# Substitutions in a nanobody designed against a Lysinibacillus peptidylprolyl isomerase

Target, peptidylprolyl isomerase from Lysinibacillus: MKKLLFFMFFTVFLFTACHSSTLSITEIEVVPDKVQKAMDEKSTLQLLNVVDQDVSYIVFRSKGTVTVDLETQNNTITIKLDVTNEQDNAIKQHVYKLTLEPHHDTIDIQINGKSTSIDLVTGI

Starting nanobody, numbered sequentially: EVQLVESGGGLVQAGGSLRLSCAASGRTFDLGIMGWFRQAPGKERTFVARINLGELEFYYADSVKGRFTISRDNAKNTVYLQMNSLKPEDTAIYYCAASDDDDDEDDFDYWGQGTQVTVSS

Folding the sequences together gives this model.
Amino acid sequence: MKKLLFFMFFTVFLFTACHSSTLSITEIEVVPDKVQKAMDEKSTLQLLNVVDQDVSYIVFRSKGTVTVDLETQNNTITIKLDVTNEQDNAIKQHVYKLTLEPHHDTIDIQINGKSTSIDLVTGI
Amino acid sequence: EVQLVESGGGLVQAGGSLRLSCAASGRTFDLGIMGWFRQAPGKERTFVARINLGELEFYYADSVKGRFTISRDNAKNTVYLQMNSLKPEDTAIYYCAASDDDDDEDDFDYWGQGTQVTVSS
């Protein structure tokens, strides 16, 4: 009985990928102080990983209107950023809170369908 | 081979901040881990922070957690150590280190010459 319950708990913890409600991305307007202090004004695309937590922040600076979507396959998270209406010349800062699953080891970011390198990766 | 060059060290008052840089050159695309170590006068070299370049894994020594922040500029092959709320106990030579192995072993293959950080009270 104990071994089975422990195995079931361990298995559920390892396979929380089926827990897709825990994997989420949300644009936030109020940036946590810890994130604000670590943001780089020069980066177009910065990833900030919160050490010992399943939370990351994505800072993206772009003209126009930006929408975000999320896909996952196995250990890879794909963040899809779609930029439209770039006629406005004002660069806007977008901060996304990404809630991760414990086993993720790869993030791919696409801008308008094109895989894009993350300029700066920061551990907070 | 990989060459690591540290910069950004100096003299700062307690409570102040410094940003260290480590520029990697040579065969850098094979690197799996980069990090920082420090050596205080008369002490052994100790771990400060590291980043696994292929994963979202970041590690800090307990003594610096919450005060130091490691980051990596992918385009420049450069790792930074942002040091805030500095204390006299942080006075040391800071070494950049790197490994081809993405394992969490202590055995780093490449080392810089170090940069001096002095925190006065």
């Amino acid at each position: 009985m104990k071994k089975l319950l422990f195995f079931m708990f361990f298995t559920v913890f390892l396979f929380t990928a089926c827990h897709s409600s825990t994997l989420s991305i949300t644009e936030i307007e109020v940036v946590p102080d810890k994130v604000q202090k670590a943001m780089d004004e020069k980066s177009t695309l910065q990833l900030l990983n919160v050490v010992d937590q399943d939370v990351s922040y994505i800072v993206f600076r772009s003209k126009g209107t930006v929408t975000v979507d999320l896909e996952t396959q196995n250990n890879t998270i794909t963040i899809k950023l779609d930029v439209t209406n770039e006629q406005d010349n004002a660069i806007k800062q977008h901060v996304y809170k990404l809630t991760l699953e414990p086993h993720h080891d790869t993030i791919d970011i696409q801008i308008n369908g094109k895989s894009t390198s993350i300029d700066l990766v920061t551990g907070i | 081979e990989v060459q690591l060059v540290e910069s950004g060290g100096g003299l700062v008052q307690a409570g102040g901040s410094l940003r260290l840089s480590c520029a990697a050159s040579g065969r850098t695309f094979d690197l799996g881990i980069m990090g920082w170590f420090r050596q205080a006068p008369g002490k052994e070299r100790t771990f400060v922070a590291r980043i696994n370049l292929g994963e979202l894994e970041f590690y800090y020594a307990d003594s610096v957690k919450g005060r130091f922040t490691i980051s990596r500029d992918n385009a420049k092959n450069t790792v930074y150590l942002q040091m805030n709320s500095l204390k006299p106990e942080d006075t040391a030579i800071y070494y950049c280190a790197a490994s081809d192995d993405d394992d969490d072993e202590d055995d780093f293959d490449y080392w810089g010459q170090g940069t001096q950080v002095t925190v006065s009270s």

Every structure and effect on binding described here comes from computation, not experiment.

1. Does the nanobody substitution E55→Y hurt predicted binding? No, it helps, and this variant becomes the template. In the CDR2 loop, E55 only grazes target D105, whereas Y55 rests against target I118 and V121 and makes a backbone hydrogen bond to target N49. Binder G54 gains a backbone bond with target I107, though binder F58 loses some packing. An aromatic ring probably suits this hydrophobic patch better than an acid does.

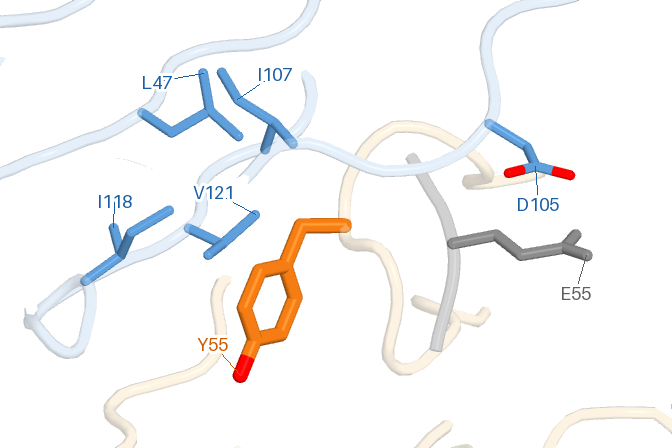
E55→Y, with the old side chain gray, the new one orange, and target residues including D105, I118 and V121 blue. Throughout, dashed lines are the polar contacts of just the one model drawn; only those that persist from model to model count as bonds in the text.

2. Should M34→E + G54→W + E57→D count as a gain-of-binding variant? Yes, it gains predicted binding and becomes the template. Position 34, in CDR1, has no stable target contact either way. W54 gives up the backbone bond with target I107, while binder L56 picks up target L47. The shorter D57 no longer presses against target D105, which may ease repulsion between the acids, but no single substitution can take the credit.

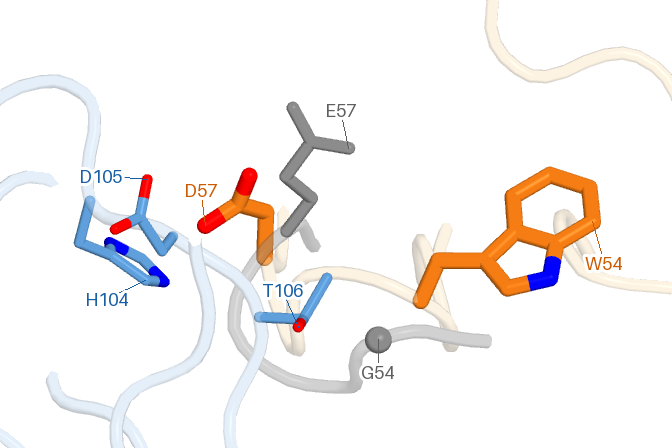
G54→W and E57→D beside target H104, D105 and T106.

3. Is L56→T + D57→A + F58→Y predicted to bind more strongly? No, it appears far weaker, and the template stays. In the template, L56 lies against target L47 and I107, and F58 against target N49, V121, T122 and G123. Adding hydroxyl groups to these largely nonpolar contacts could be costly, but the variant cannot be placed reliably on the target.

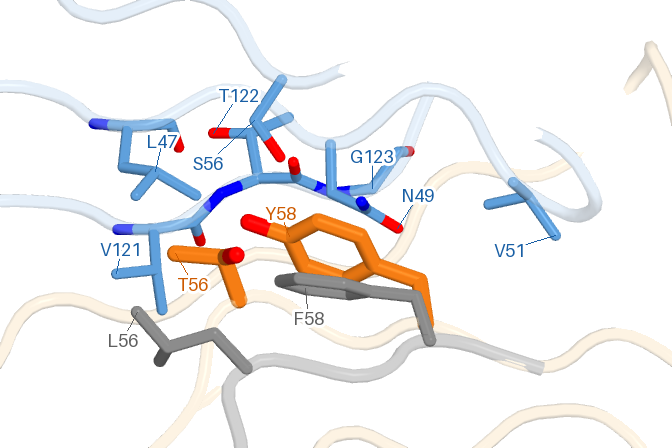
F58→Y and L56→T laid onto the template's pose, near target L47, N49 and V121.

4. Before G32→L + D57→L + F58→K goes on an order sheet, is it expected to hurt binding? Yes, severely, so it is dropped. Binder G32, in CDR1, has no lasting target contact, and D57 only brushes target H104. Putting a charge where F58 packs is a plausible cause, though no dependable model of the complex emerges to show it.

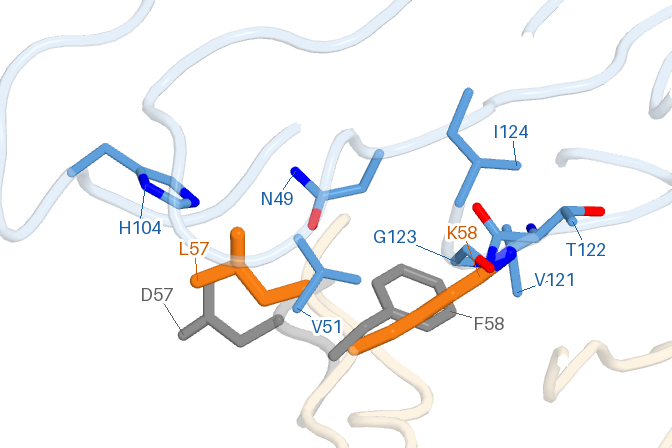
F58→K and D57→L laid onto the template's pose, near target N49, H104 and V121.

5. Does Y55→I + D57→L + F58→K qualify as a gain of binding? No, the predicted loss is large, and the template stands. The substitutions remove two aromatic rings, including that of Y55, which in this template leans on target T106. The new contacts are uncertain. Because D57→L and F58→K recur together, their effects remain entangled.

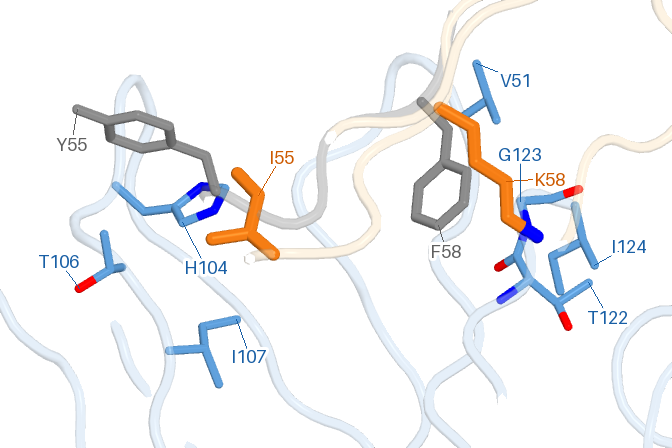
F58→K and Y55→I laid onto the template's pose, near target V51, T106 and T122.

6. Is L53→M + L56→F + F58→L expected to bind more tightly? No, it appears much weaker and is set aside. Within CDR2, M53 settles on target V121 and F56 extends to target I118 and V121, while L58 lacks phenylalanine's packing on target V121 and T122. That loss may outweigh the gains, but the contacts do not readily explain so large a drop.

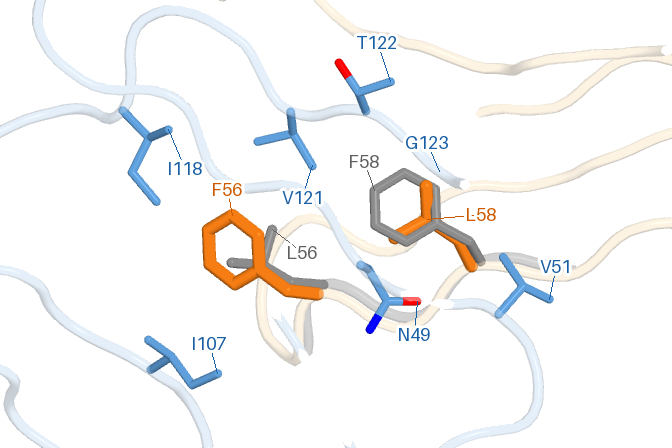
L56→F and F58→L among target N49, I107, I118, V121 and T122.

7. Would Y55→D + L56→V + D57→Y hurt binding? Yes, predicted binding suffers greatly, so the template is unchanged. Y57 finds target L100 and H104, but the smaller V56 trades target I107 for V121, and D55 loses both the backbone bond to target H104 and firm contact with target T106. D55 also brings an acid near target D105, which is probably unfavorable.

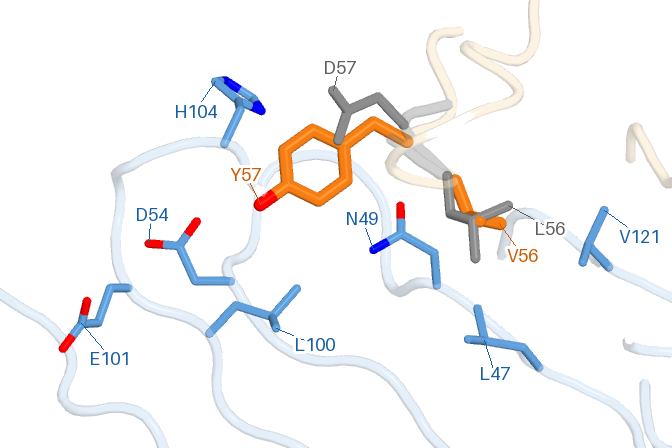
L56→V and D57→Y with target L47, L100, H104 and V121.

8. Should Y55→A + D57→L + F58→M be considered a gain-of-binding variant? No, it loses heavily in the prediction and is not kept. M58 retains phenylalanine's partners, but A55 merely skims target D105, and L57 hardly reaches target N49. Losing the tyrosine's packing surface may account for part of the decline.

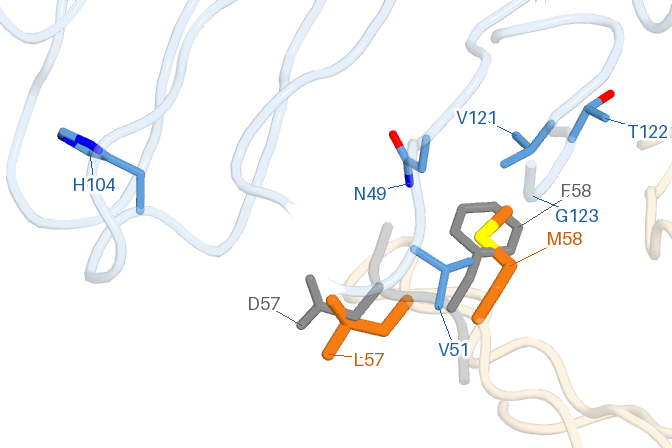
F58→M and D57→L near target N49, H104 and V121.

9. Is F58→M alone predicted to strengthen binding? No, it appears to weaken it, and the template keeps F58. Methionine still covers target N49, V121, T122 and G123, but binder Y55 loses its bond to target H104, and binder L56 shifts from target L47 toward N49 and V121. A flexible chain may support this version of the loop less well than a ring. The milder loss suggests that Y55→A, D57→L or both add to the damage in variant 8.

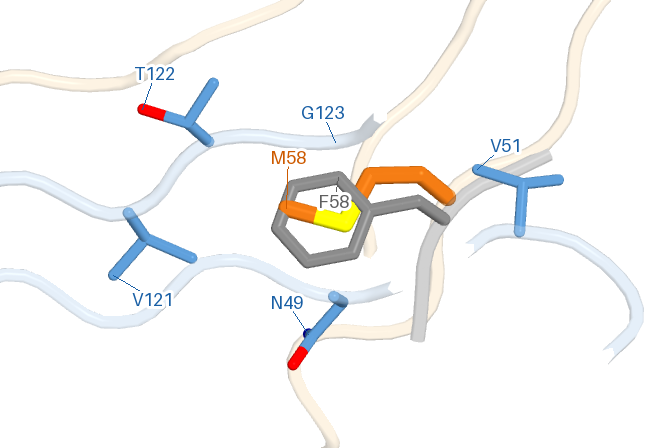
F58→M against target N49, V51, V121, T122 and G123.

10. Before ordering W54→E, should we expect binding to suffer? Yes, predicted binding falls sharply, and W54 stays. Tryptophan only lightly touches target T106 and I107, yet with glutamate, which finds no steady partner, the nanobody shifts and its Y55 loses the bond to target H104. Extra negative charge in a loop that passes target D105 may be responsible.

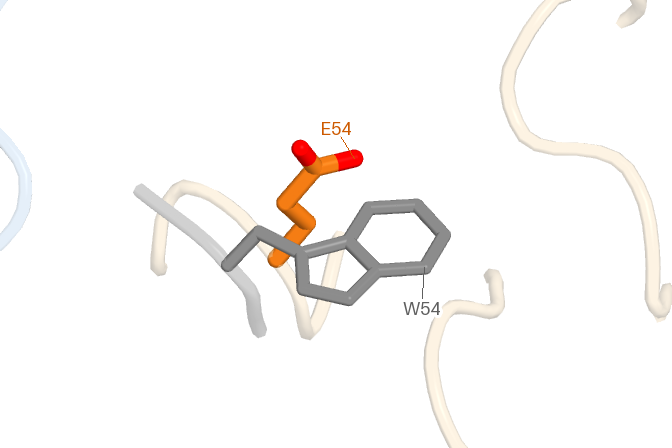
W54→E, with no target residue close enough to draw.

11. Is Y55→L + L56→M + F58→V a gain-of-binding variant? No, it loses predicted binding and is discarded. L55 sits on target D105 instead of T106, M56 exchanges target L47 for L100, and the short V58 no longer reaches target V121 or T122. Binder I51 takes up those two contacts, but simply keeping the loop hydrophobic seems insufficient.

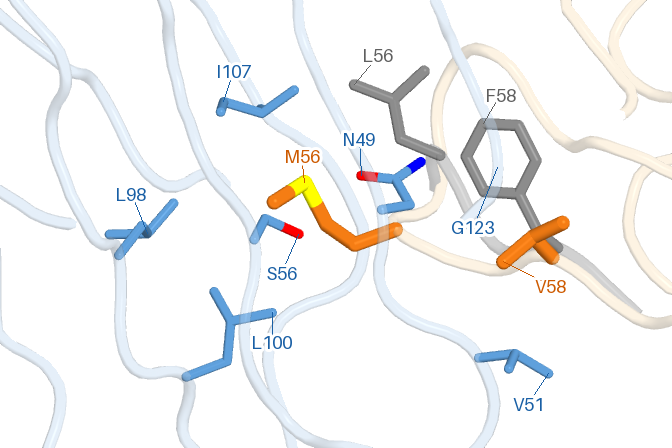
L56→M and F58→V with target N49, V51, L100 and I107.

12. Is W54→G + D57→V + F58→M predicted to bind more strongly? Yes, it appears stronger and becomes the template. G54 recovers its backbone bond with target I107, Y55 returns to target N49 and V121, and V57 lies against target D105 without a like charge. M58 keeps phenylalanine's partners. Since F58→M alone is unfavorable, the benefit probably comes from G54, V57 or the way the three fit together.

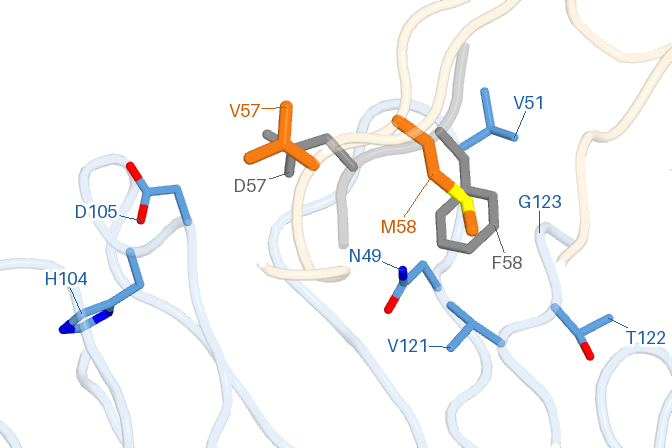
F58→M and D57→V beside target N49, H104, D105 and V121.

13. Does G54→P + L56→N + M58→I harm binding? Yes, the modelled loss is large, and the template holds. Proline, which lacks a backbone NH and restricts loop shape, loses the bond with target I107. N56 moves to target N49 and V121, abandoning leucine's seat on target L100 and H104 through I107. I58 gains target V51 but leaves N49, V121 and T122. Any of these could contribute.

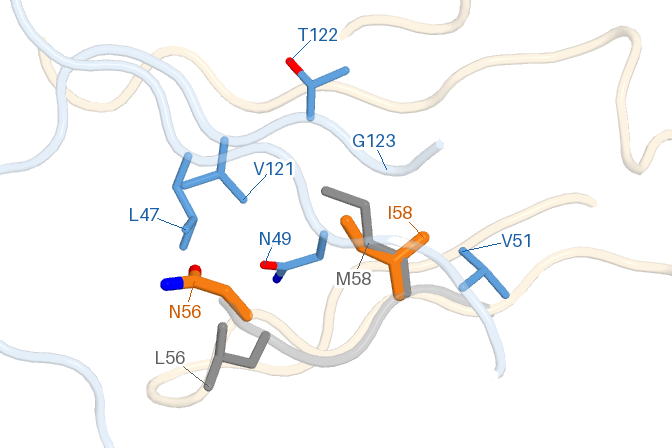
L56→N and M58→I near target N49, V51 and V121, with the template laid onto the new pose.

14. Should I33→Y count as a gain of binding? No, the predicted effect is neutral, and the template keeps I33. Neither side chain at this CDR1 position steadily engages the target. Binder N52 gains a hydrogen bond to the backbone of target D105, without evident benefit.

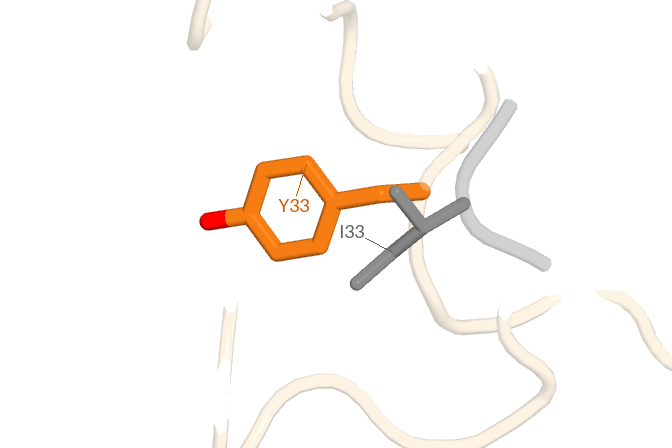
I33→Y, with no target residue near enough to show.

15. Is D102→G predicted to bind more strongly? No, it appears comparable and is not adopted. This CDR3 position has no persistent target contact before or after, which probably explains why removing its charge matters so little.

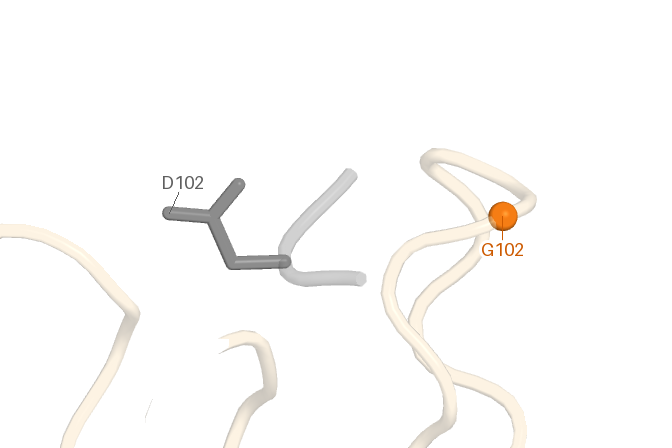
D102→G, with the template laid onto the new pose and no target residue close enough to draw.

The best design is variant 12, which differs from the start by M34→E + E55→Y + E57→V + F58→M. It is predicted to bind far better than the starting nanobody, through a confidently modelled interface.

Final sequence: EVQLVESGGGLVQAGGSLRLSCAASGRTFDLGIEGWFRQAPGKERTFVARINLGYLVMYYADSVKGRFTISRDNAKNTVYLQMNSLKPEDTAIYYCAASDDDDDEDDFDYWGQGTQVTVSS

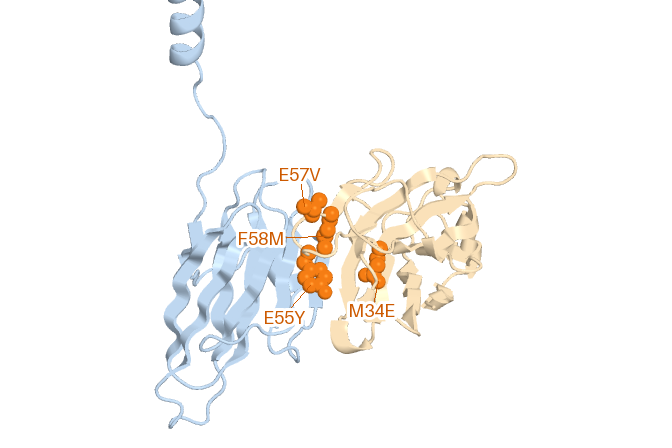
The final complex, with the target pale blue, the nanobody pale orange and side chains that differ from the start as orange spheres.

The predictions favor a nanobody that grips this target through CDR2 and the framework. Binder I70, R72 and N74 form backbone hydrogen bonds with target G123, V121 and D119, respectively. Binder Y60 and S71 rest on target V51 and T122, and binder K65 forms a salt bridge with target D52. These framework positions are never varied, so their side-chain preferences remain untested.

In CDR2, the favored combination is glycine at 54 for a backbone bond to target I107, aromatic tyrosine at 55 against target V121, leucine at 56 against target L100 and I107, and uncharged valine at 57 beside target D105. Position 58 favors a hydrophobic side chain that spans target N49 and V121 through G123: phenylalanine, or methionine in the company of G54 and V57. The predictions argue against acids at binder positions 54 and 55. Proline at 54, replacements for L56, and lysine or branched aliphatic side chains at 58 also look unfavorable, although each is tried only alongside other substitutions.